# A minibinder against trehalase from Onchocercidae

The target was a trehalase from the nematode family Onchocercidae, possibly a single domain of it. Trehalases hydrolyze trehalose to glucose.

Target sequence: MTTLIKVVLLSQSSLPKLAKVIESTQKAKEKKNGVCDETDKTGNWYIYCTGFILEVMNLYQVEVDSKTFVDRPLKANPEVILSEFMKEFGKKSVNFTKKKLINFRKRFFGEPGTELTSCFIPDWKELPPKIAQIKDKDLKSFALFLNRRWKDLCRQIIKIKNPKRNSLIEVPHPFIVPGGRFREFYYWDAYWIVKGLIASDLFMMVKNMLKNFIYCVKK

The starting binder had 69 residues: MDIREILRSILRELAEYAISKVKNSSVRKILRRLLSRPEELSDHEQAFFIRGILSIISGDFEEFKKFKR

The site was mostly helical. On the target, I134, L139, F142, F145 and L146 formed a hydrophobic surface bordered by D136 and R149, with W192, K195 and a loop around P178 nearby. The binder laid its third helix across this site, flanked by its other helices. Every structure and binding outcome here was predicted by computation, and none was measured. Each variant was compared with its parent, the best design up to that point.

## The central helix and the N-terminal helix

The first variant combined F to L at position 49, I to R at 56 and S to E at 58. Binder F49 had nestled among target L139, F142, A143 and L146, while I56 grazed target F142 and S58 rested on target F182. The variant was predicted to bind more weakly, could not be placed reliably, and was dropped. A smaller side chain in the hydrophobic patch or a charge beside it could have been responsible, but the substitutions were not separated.

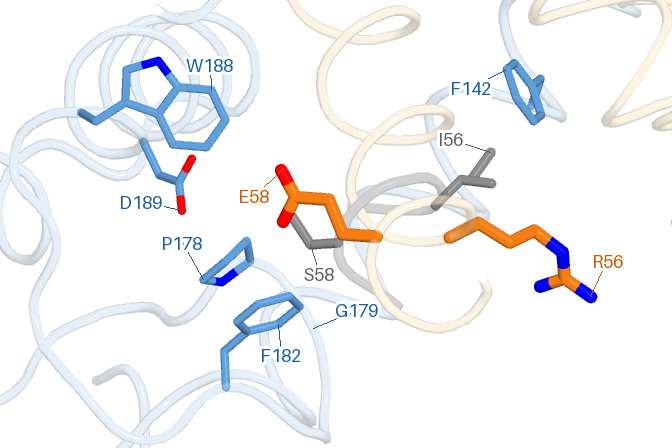
Binder substitutions S to E at 58 and I to R at 56 near target F142, P178, F182 and D189, with old side chains gray, new ones orange and target residues blue. In every panel, a dashed line is a polar contact in that particular model; the description keeps to bonds found in a majority of the models.

Next came I to E at position 3, in the first helix, where the isoleucine had no consistent contact with the target. Predicted binding was tighter, and this became the parent. Binder E3 formed a salt bridge with target K195, the binder shifted, and its S55 lost a hydrogen bond to the target P178 backbone. The ion pair may have helped, as may removing a hydrophobic side chain that had no partner on the target.

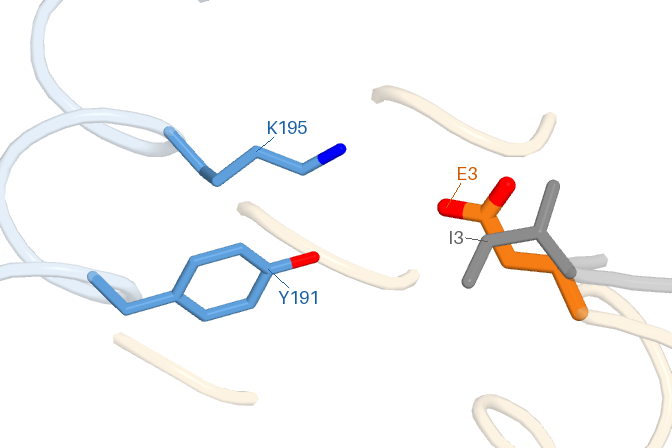
I to E at binder position 3, with target Y191 and K195.

E to Q at position 45 altered a central-helix residue that leaned on target I134. This variant was predicted to bind more tightly and was carried forward. Binder Q45 kept that contact and added a hydrogen bond to the target K130 backbone, while binder F48 reached target N147. An amide can donate a hydrogen bond to a backbone carbonyl, which a carboxylate cannot, and that plausibly explained the gain.

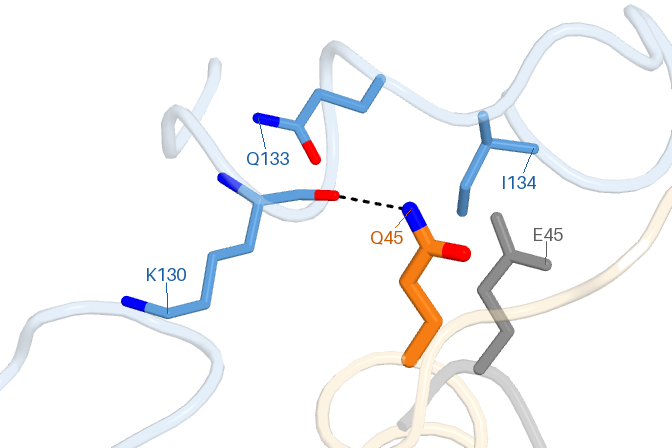
E to Q at binder position 45, with target K130, Q133 and I134.

Y to M at position 17 replaced a first-helix ring that lay against target L15. Predicted binding hardly moved, so the parent stayed. The methionine found no lasting partner, although binder V27 and F67 picked up target F142 and S141. The tyrosine's contact seemed dispensable.

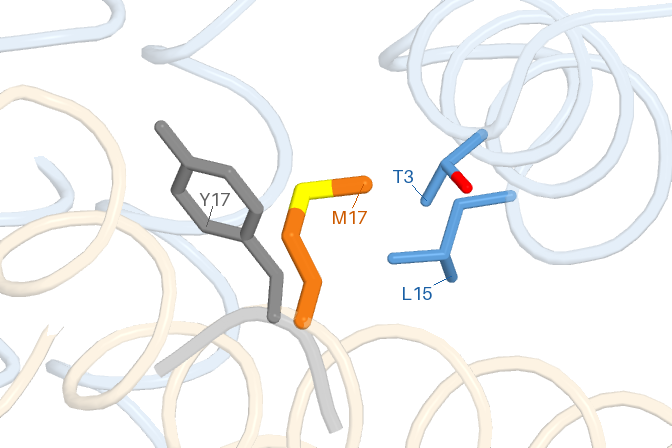
Y to M at binder position 17, with target T3 and L15.

## The margins of the hydrophobic surface

One variant brought together L to H at position 14, L to D at 54 and G to E at 59. Binder L14 had touched target L18, binder L54 had touched target W192, and G59 lay in a loop with no regular partner. It was predicted to bind about as well as the parent and was not kept. The binder moved, leaving its H14 unengaged and its D54 near the like charge of target D189. Binder E59, however, paired with target R149, lay against target G179 and G180, and hydrogen-bonded to the G180 backbone. Gains and losses may have cancelled.

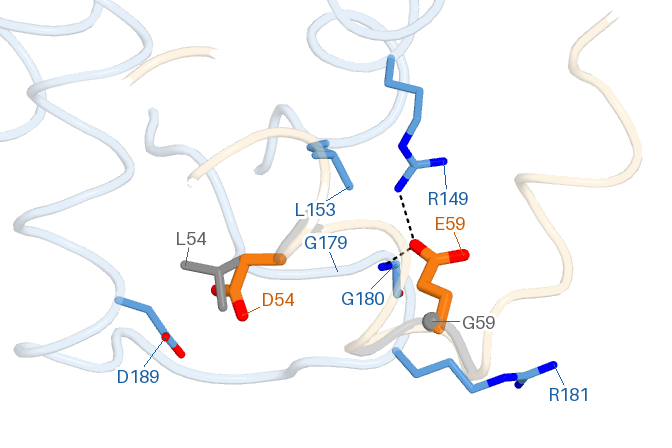
G to E at binder position 59 and L to D at 54, with the parent laid onto the new pose, near target R149, G179, G180 and D189.

E to K at position 3 reversed the charge of the residue paired with target K195. The prediction was essentially unchanged, and the glutamate stayed. Binder K3 now sat near a like charge at no evident cost, so the salt bridge was probably not the main reason for the earlier gain. Replacing isoleucine with a charged side chain of either sign fitted both results better.

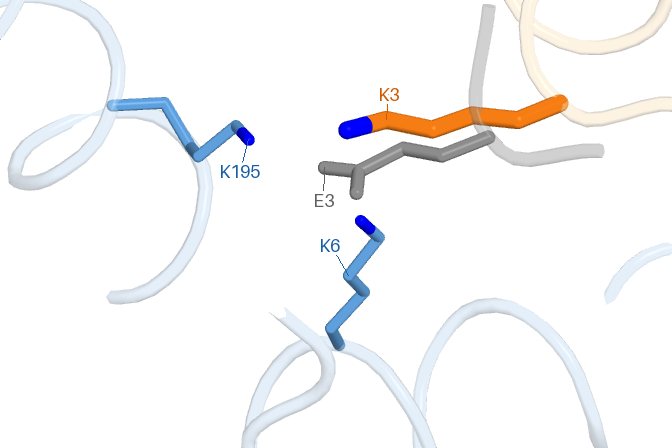
E to K at binder position 3, with target K6 and K195.

N to S at position 24, I to V at 30 and F to Y at 64 arrived together. Binder N24 was an unengaged loop residue. Binder I30, in the second helix, touched target D138 and F142, and binder F64, in the fourth, also touched F142. Tighter binding was predicted, and all three passed into the new parent. Binder S24 remained free, V30 kept only target F142, and Y64 settled against target F145. Binder F67 gained target S141, while binder R33 lost packing with target D136. The fit around the two target phenylalanines may have improved, but no single substitution could be credited.

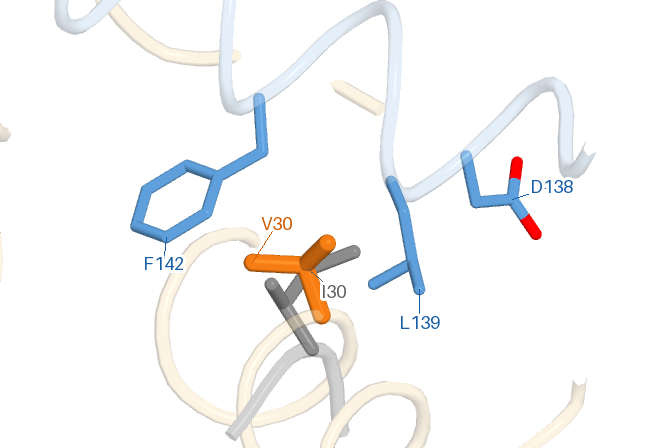
I to V at binder position 30, with target D138, L139 and F142.

S to G at position 58 removed a side chain at the end of the central helix that only brushed target P178 and G179. The variant was predicted to bind more weakly and was discarded. The binder shifted, with its G58 skimming target R181 and F182. New contacts from binder E13, D60 and K66 to target K6, G180 and F145, respectively, did not make up the difference. Glycine's flexibility may have loosened the helix end.

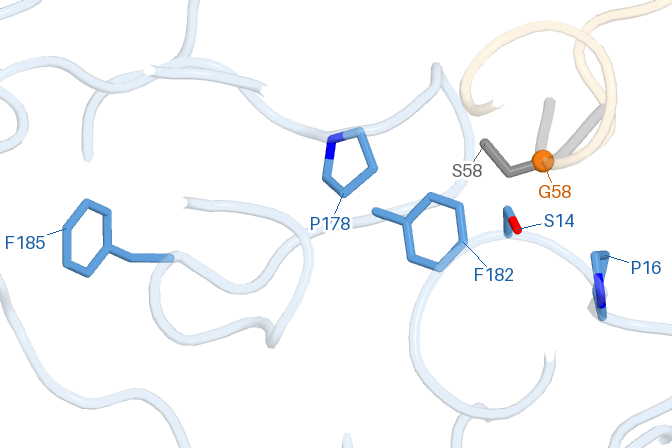
S to G at binder position 58, with target P178, F182 and F185.

The same lightly engaged serine was then changed from S to K at position 58. This left predicted binding about level, and the serine was retained. Binder K58 lay along target P178 and F182 and formed a salt bridge with target D189. Those contacts brought no net benefit, perhaps because immobilizing and desolvating a lysine has its own cost.

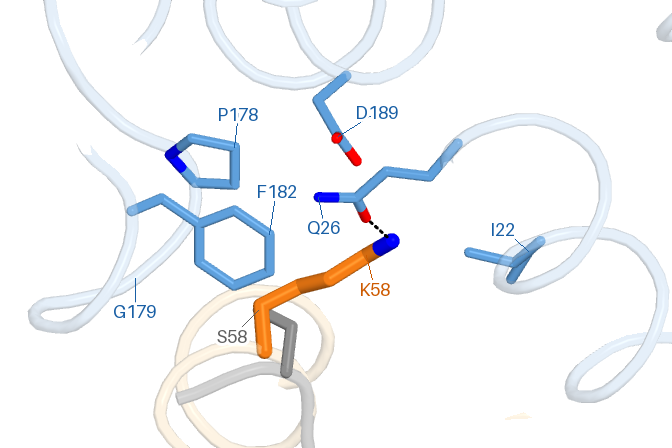
S to K at binder position 58, with the parent laid onto the new pose, near target P178, G179, F182 and D189.

## The connecting loop and the C terminus

Another variant joined P to R at position 38, E to A at 39 and I to Y at 57. In the loop before the central helix, binder P38 sat against target D136 and L139. Binder E39 touched target I134 and K135 and hydrogen-bonded to the backbone of target K135 and D136, while binder I57 grazed target L4. Much weaker binding was predicted, and the parent stood. None of the new residues held a contact. The binder shifted, its L7 and I10 leaving target W192 and its V30 leaving target F142, although its L11 and L34 moved in. Disruption of the loop was a likely cause, though position 57 could not be excluded.

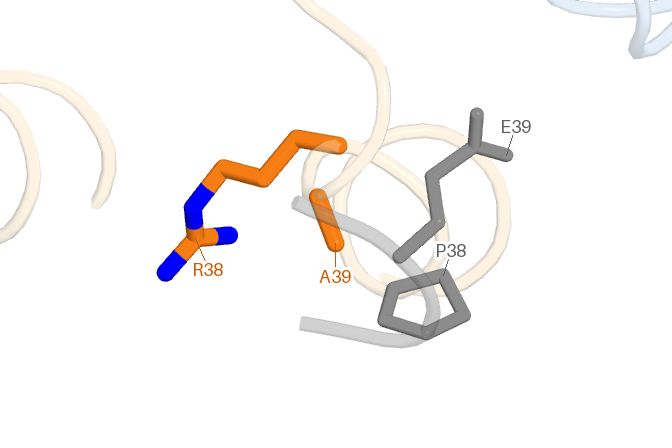
E to A at binder position 39 and P to R at 38, with the parent laid onto the new pose and no target residue near enough to draw.

At the C terminus, R to M at position 69 replaced a residue in glancing contact with target S141. The variant was predicted to bind much like its parent and was set aside. Binder M69 rested on target D138, an acidic residue that offers little to a hydrophobic side chain.

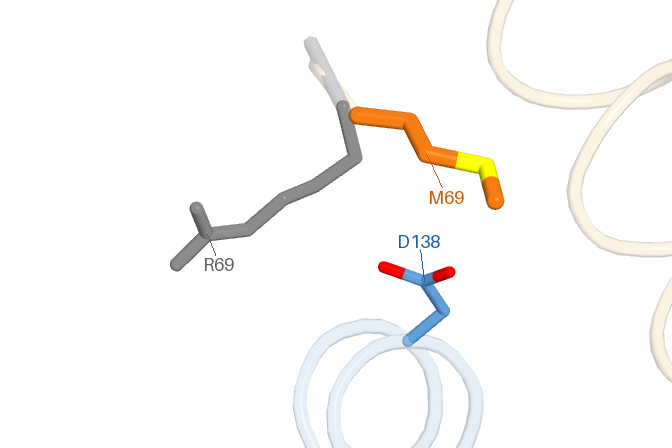
R to M at binder position 69, with the parent laid onto the new pose, beside target D138.

R to L at position 69 replaced the same arginine at the edge of target S141. Again no appreciable change was predicted, and the arginine remained. Binder L69 also met target D138. Binder K66 gained target F145, while binder P38 lost target D136 and L139 and binder E39 lost its packing on target I134. The terminus appeared to matter little, and those loop contacts could apparently come and go.

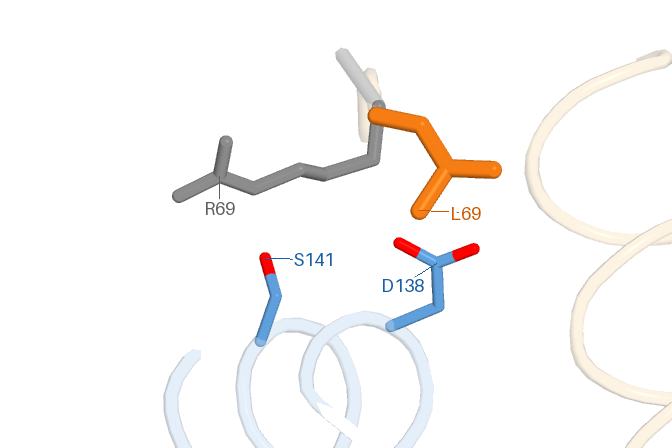
R to L at binder position 69, with target D138 and S141.

## Around target W192, F142 and D136

L to H at position 7, I to L at 10 and S to E at 55 were made together. Binder L7 and I10 both touched target W192, with I10 also reaching target V7 and S11. In this parent, binder S55 once more hydrogen-bonded to the target P178 backbone. Predicted binding stayed about the same, and nothing was carried forward. Binder H7 and L10 both kept the tryptophan contact, while E55 traded the hydrogen bond for a salt bridge with target R149 and contact with target L153. This looked like an even exchange.

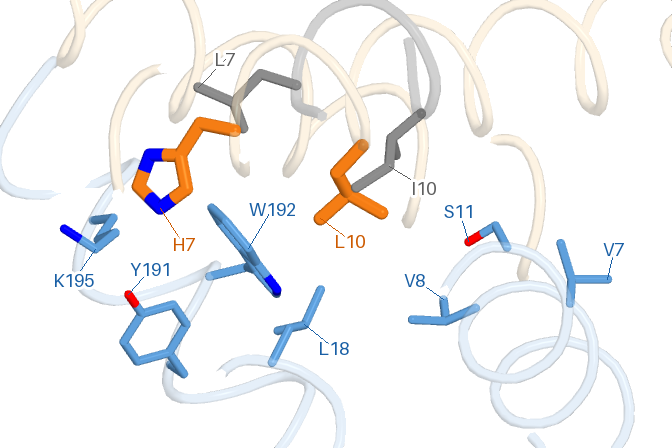
I to L at binder position 10 and L to H at 7, with target V7, S11, W192 and K195.

The next variant carried E to Q at position 3, V to T at 30 and I to K at 56. Binder E3 by now only skimmed target K195, binder V30 sat against target F142, and binder I56 brushed the same ring. It was predicted to bind far more weakly, gave no dependable complex, and was rejected. Since position 3 had tolerated charge reversal, suspicion fell on the polar groups introduced beside target F142. Both variants with a positive charge at 56 had fared poorly, though neither isolated it.

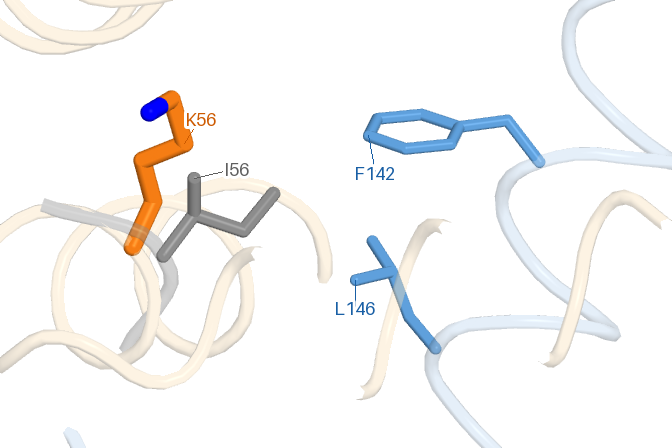
I to K at binder position 56, with the variant laid onto the parent's pose, beside target F142 and L146.

P to A at position 38 changed only the loop proline that lay against target D136 and L139. Predicted binding fell sharply, with no trustworthy placement of the binder, and the proline stayed. This substitution alone was therefore enough for a large predicted loss. Because the proline's contacts had lapsed harmlessly in an earlier variant, its ring probably mattered more for holding the loop's shape, something neither alanine nor arginine would do.

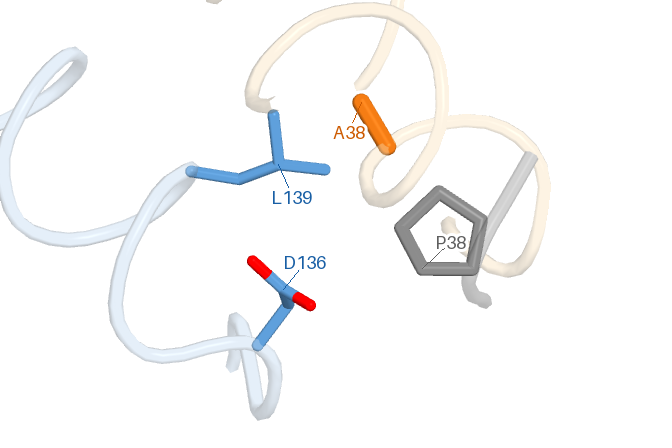
P to A at binder position 38, with the variant laid onto the parent's pose, beside target D136 and L139.

E to D at position 13 shortened a first-helix side chain that just reached target T3. The variant was predicted to bind comparably and was not adopted. Binder D13 had no persistent contact, and additional packing by binder V30, R33 and K66 made no evident difference. The position seemed peripheral.

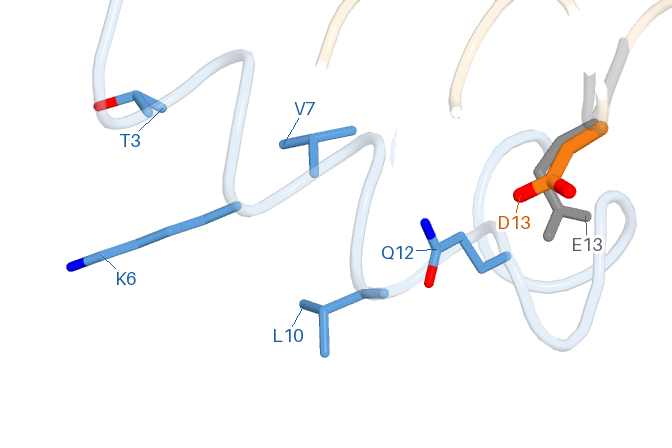
E to D at binder position 13, with target T3, K6 and V7.

R to Y at position 33 replaced a second-helix residue that formed a salt bridge with target D136 and lay against target L139. Binding was predicted to be neither tighter nor weaker, so the parent was kept. Binder Y33 hydrogen-bonded to target D136 and contacted target D138 and L139, while binder F49 lost L139. Tyrosine, like arginine, offers a donor on a partly nonpolar stalk, which may explain why either served.

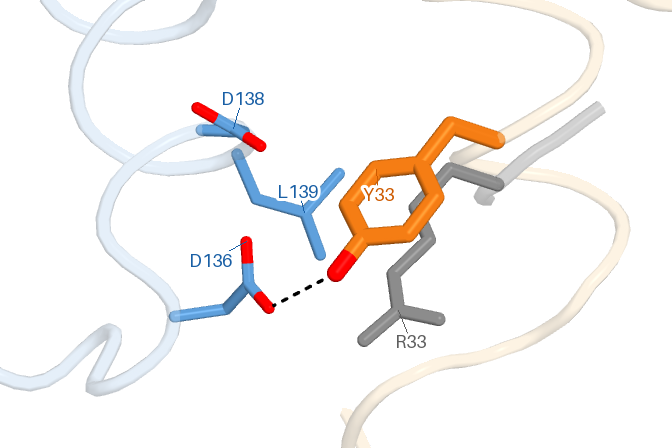
R to Y at binder position 33, with target D136, D138 and L139.

## The assembled interface

The best design carried I to E at position 3, N to S at 24, I to V at 30, E to Q at 45 and F to Y at 64. It was predicted to bind far more tightly than the starting binder, with a confidently modelled interface.

Final sequence: MDEREILRSILRELAEYAISKVKSSSVRKVLRRLLSRPEELSDHQQAFFIRGILSIISGDFEEYKKFKR

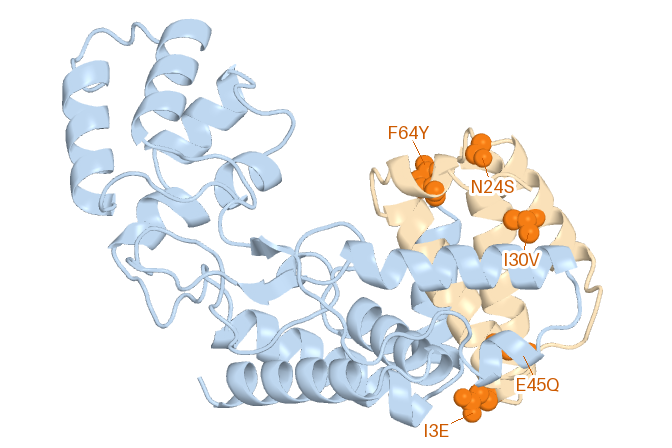
The final complex, with the target pale blue, the binder pale orange and side chains that differ from the start as orange spheres.

The predictions favored a hydrophobic center. Binder F48 and F49 covered the target surface around L139, A143 and L146, while binder V30, Y64 and F67 enclosed target F142 and F145. Binder L7, I10, A47, I50, R51 and L54 surrounded target W192, where some substitution was tolerated. Several of these positions, including 48, were never varied, so their importance rested on modelled contacts alone.

At the rim, the predictions favored proline at binder position 38, glutamine at 45 to meet the target backbone, a charged residue at 3 in place of isoleucine, and arginine or tyrosine at 33 facing target D136. They disfavored losing that proline, placing glycine at 58 and, less certainly, shrinking binder F49 or putting polar groups at 30 and 56 beside target F142. Extra salt bridges at the edge did not reliably tighten predicted binding.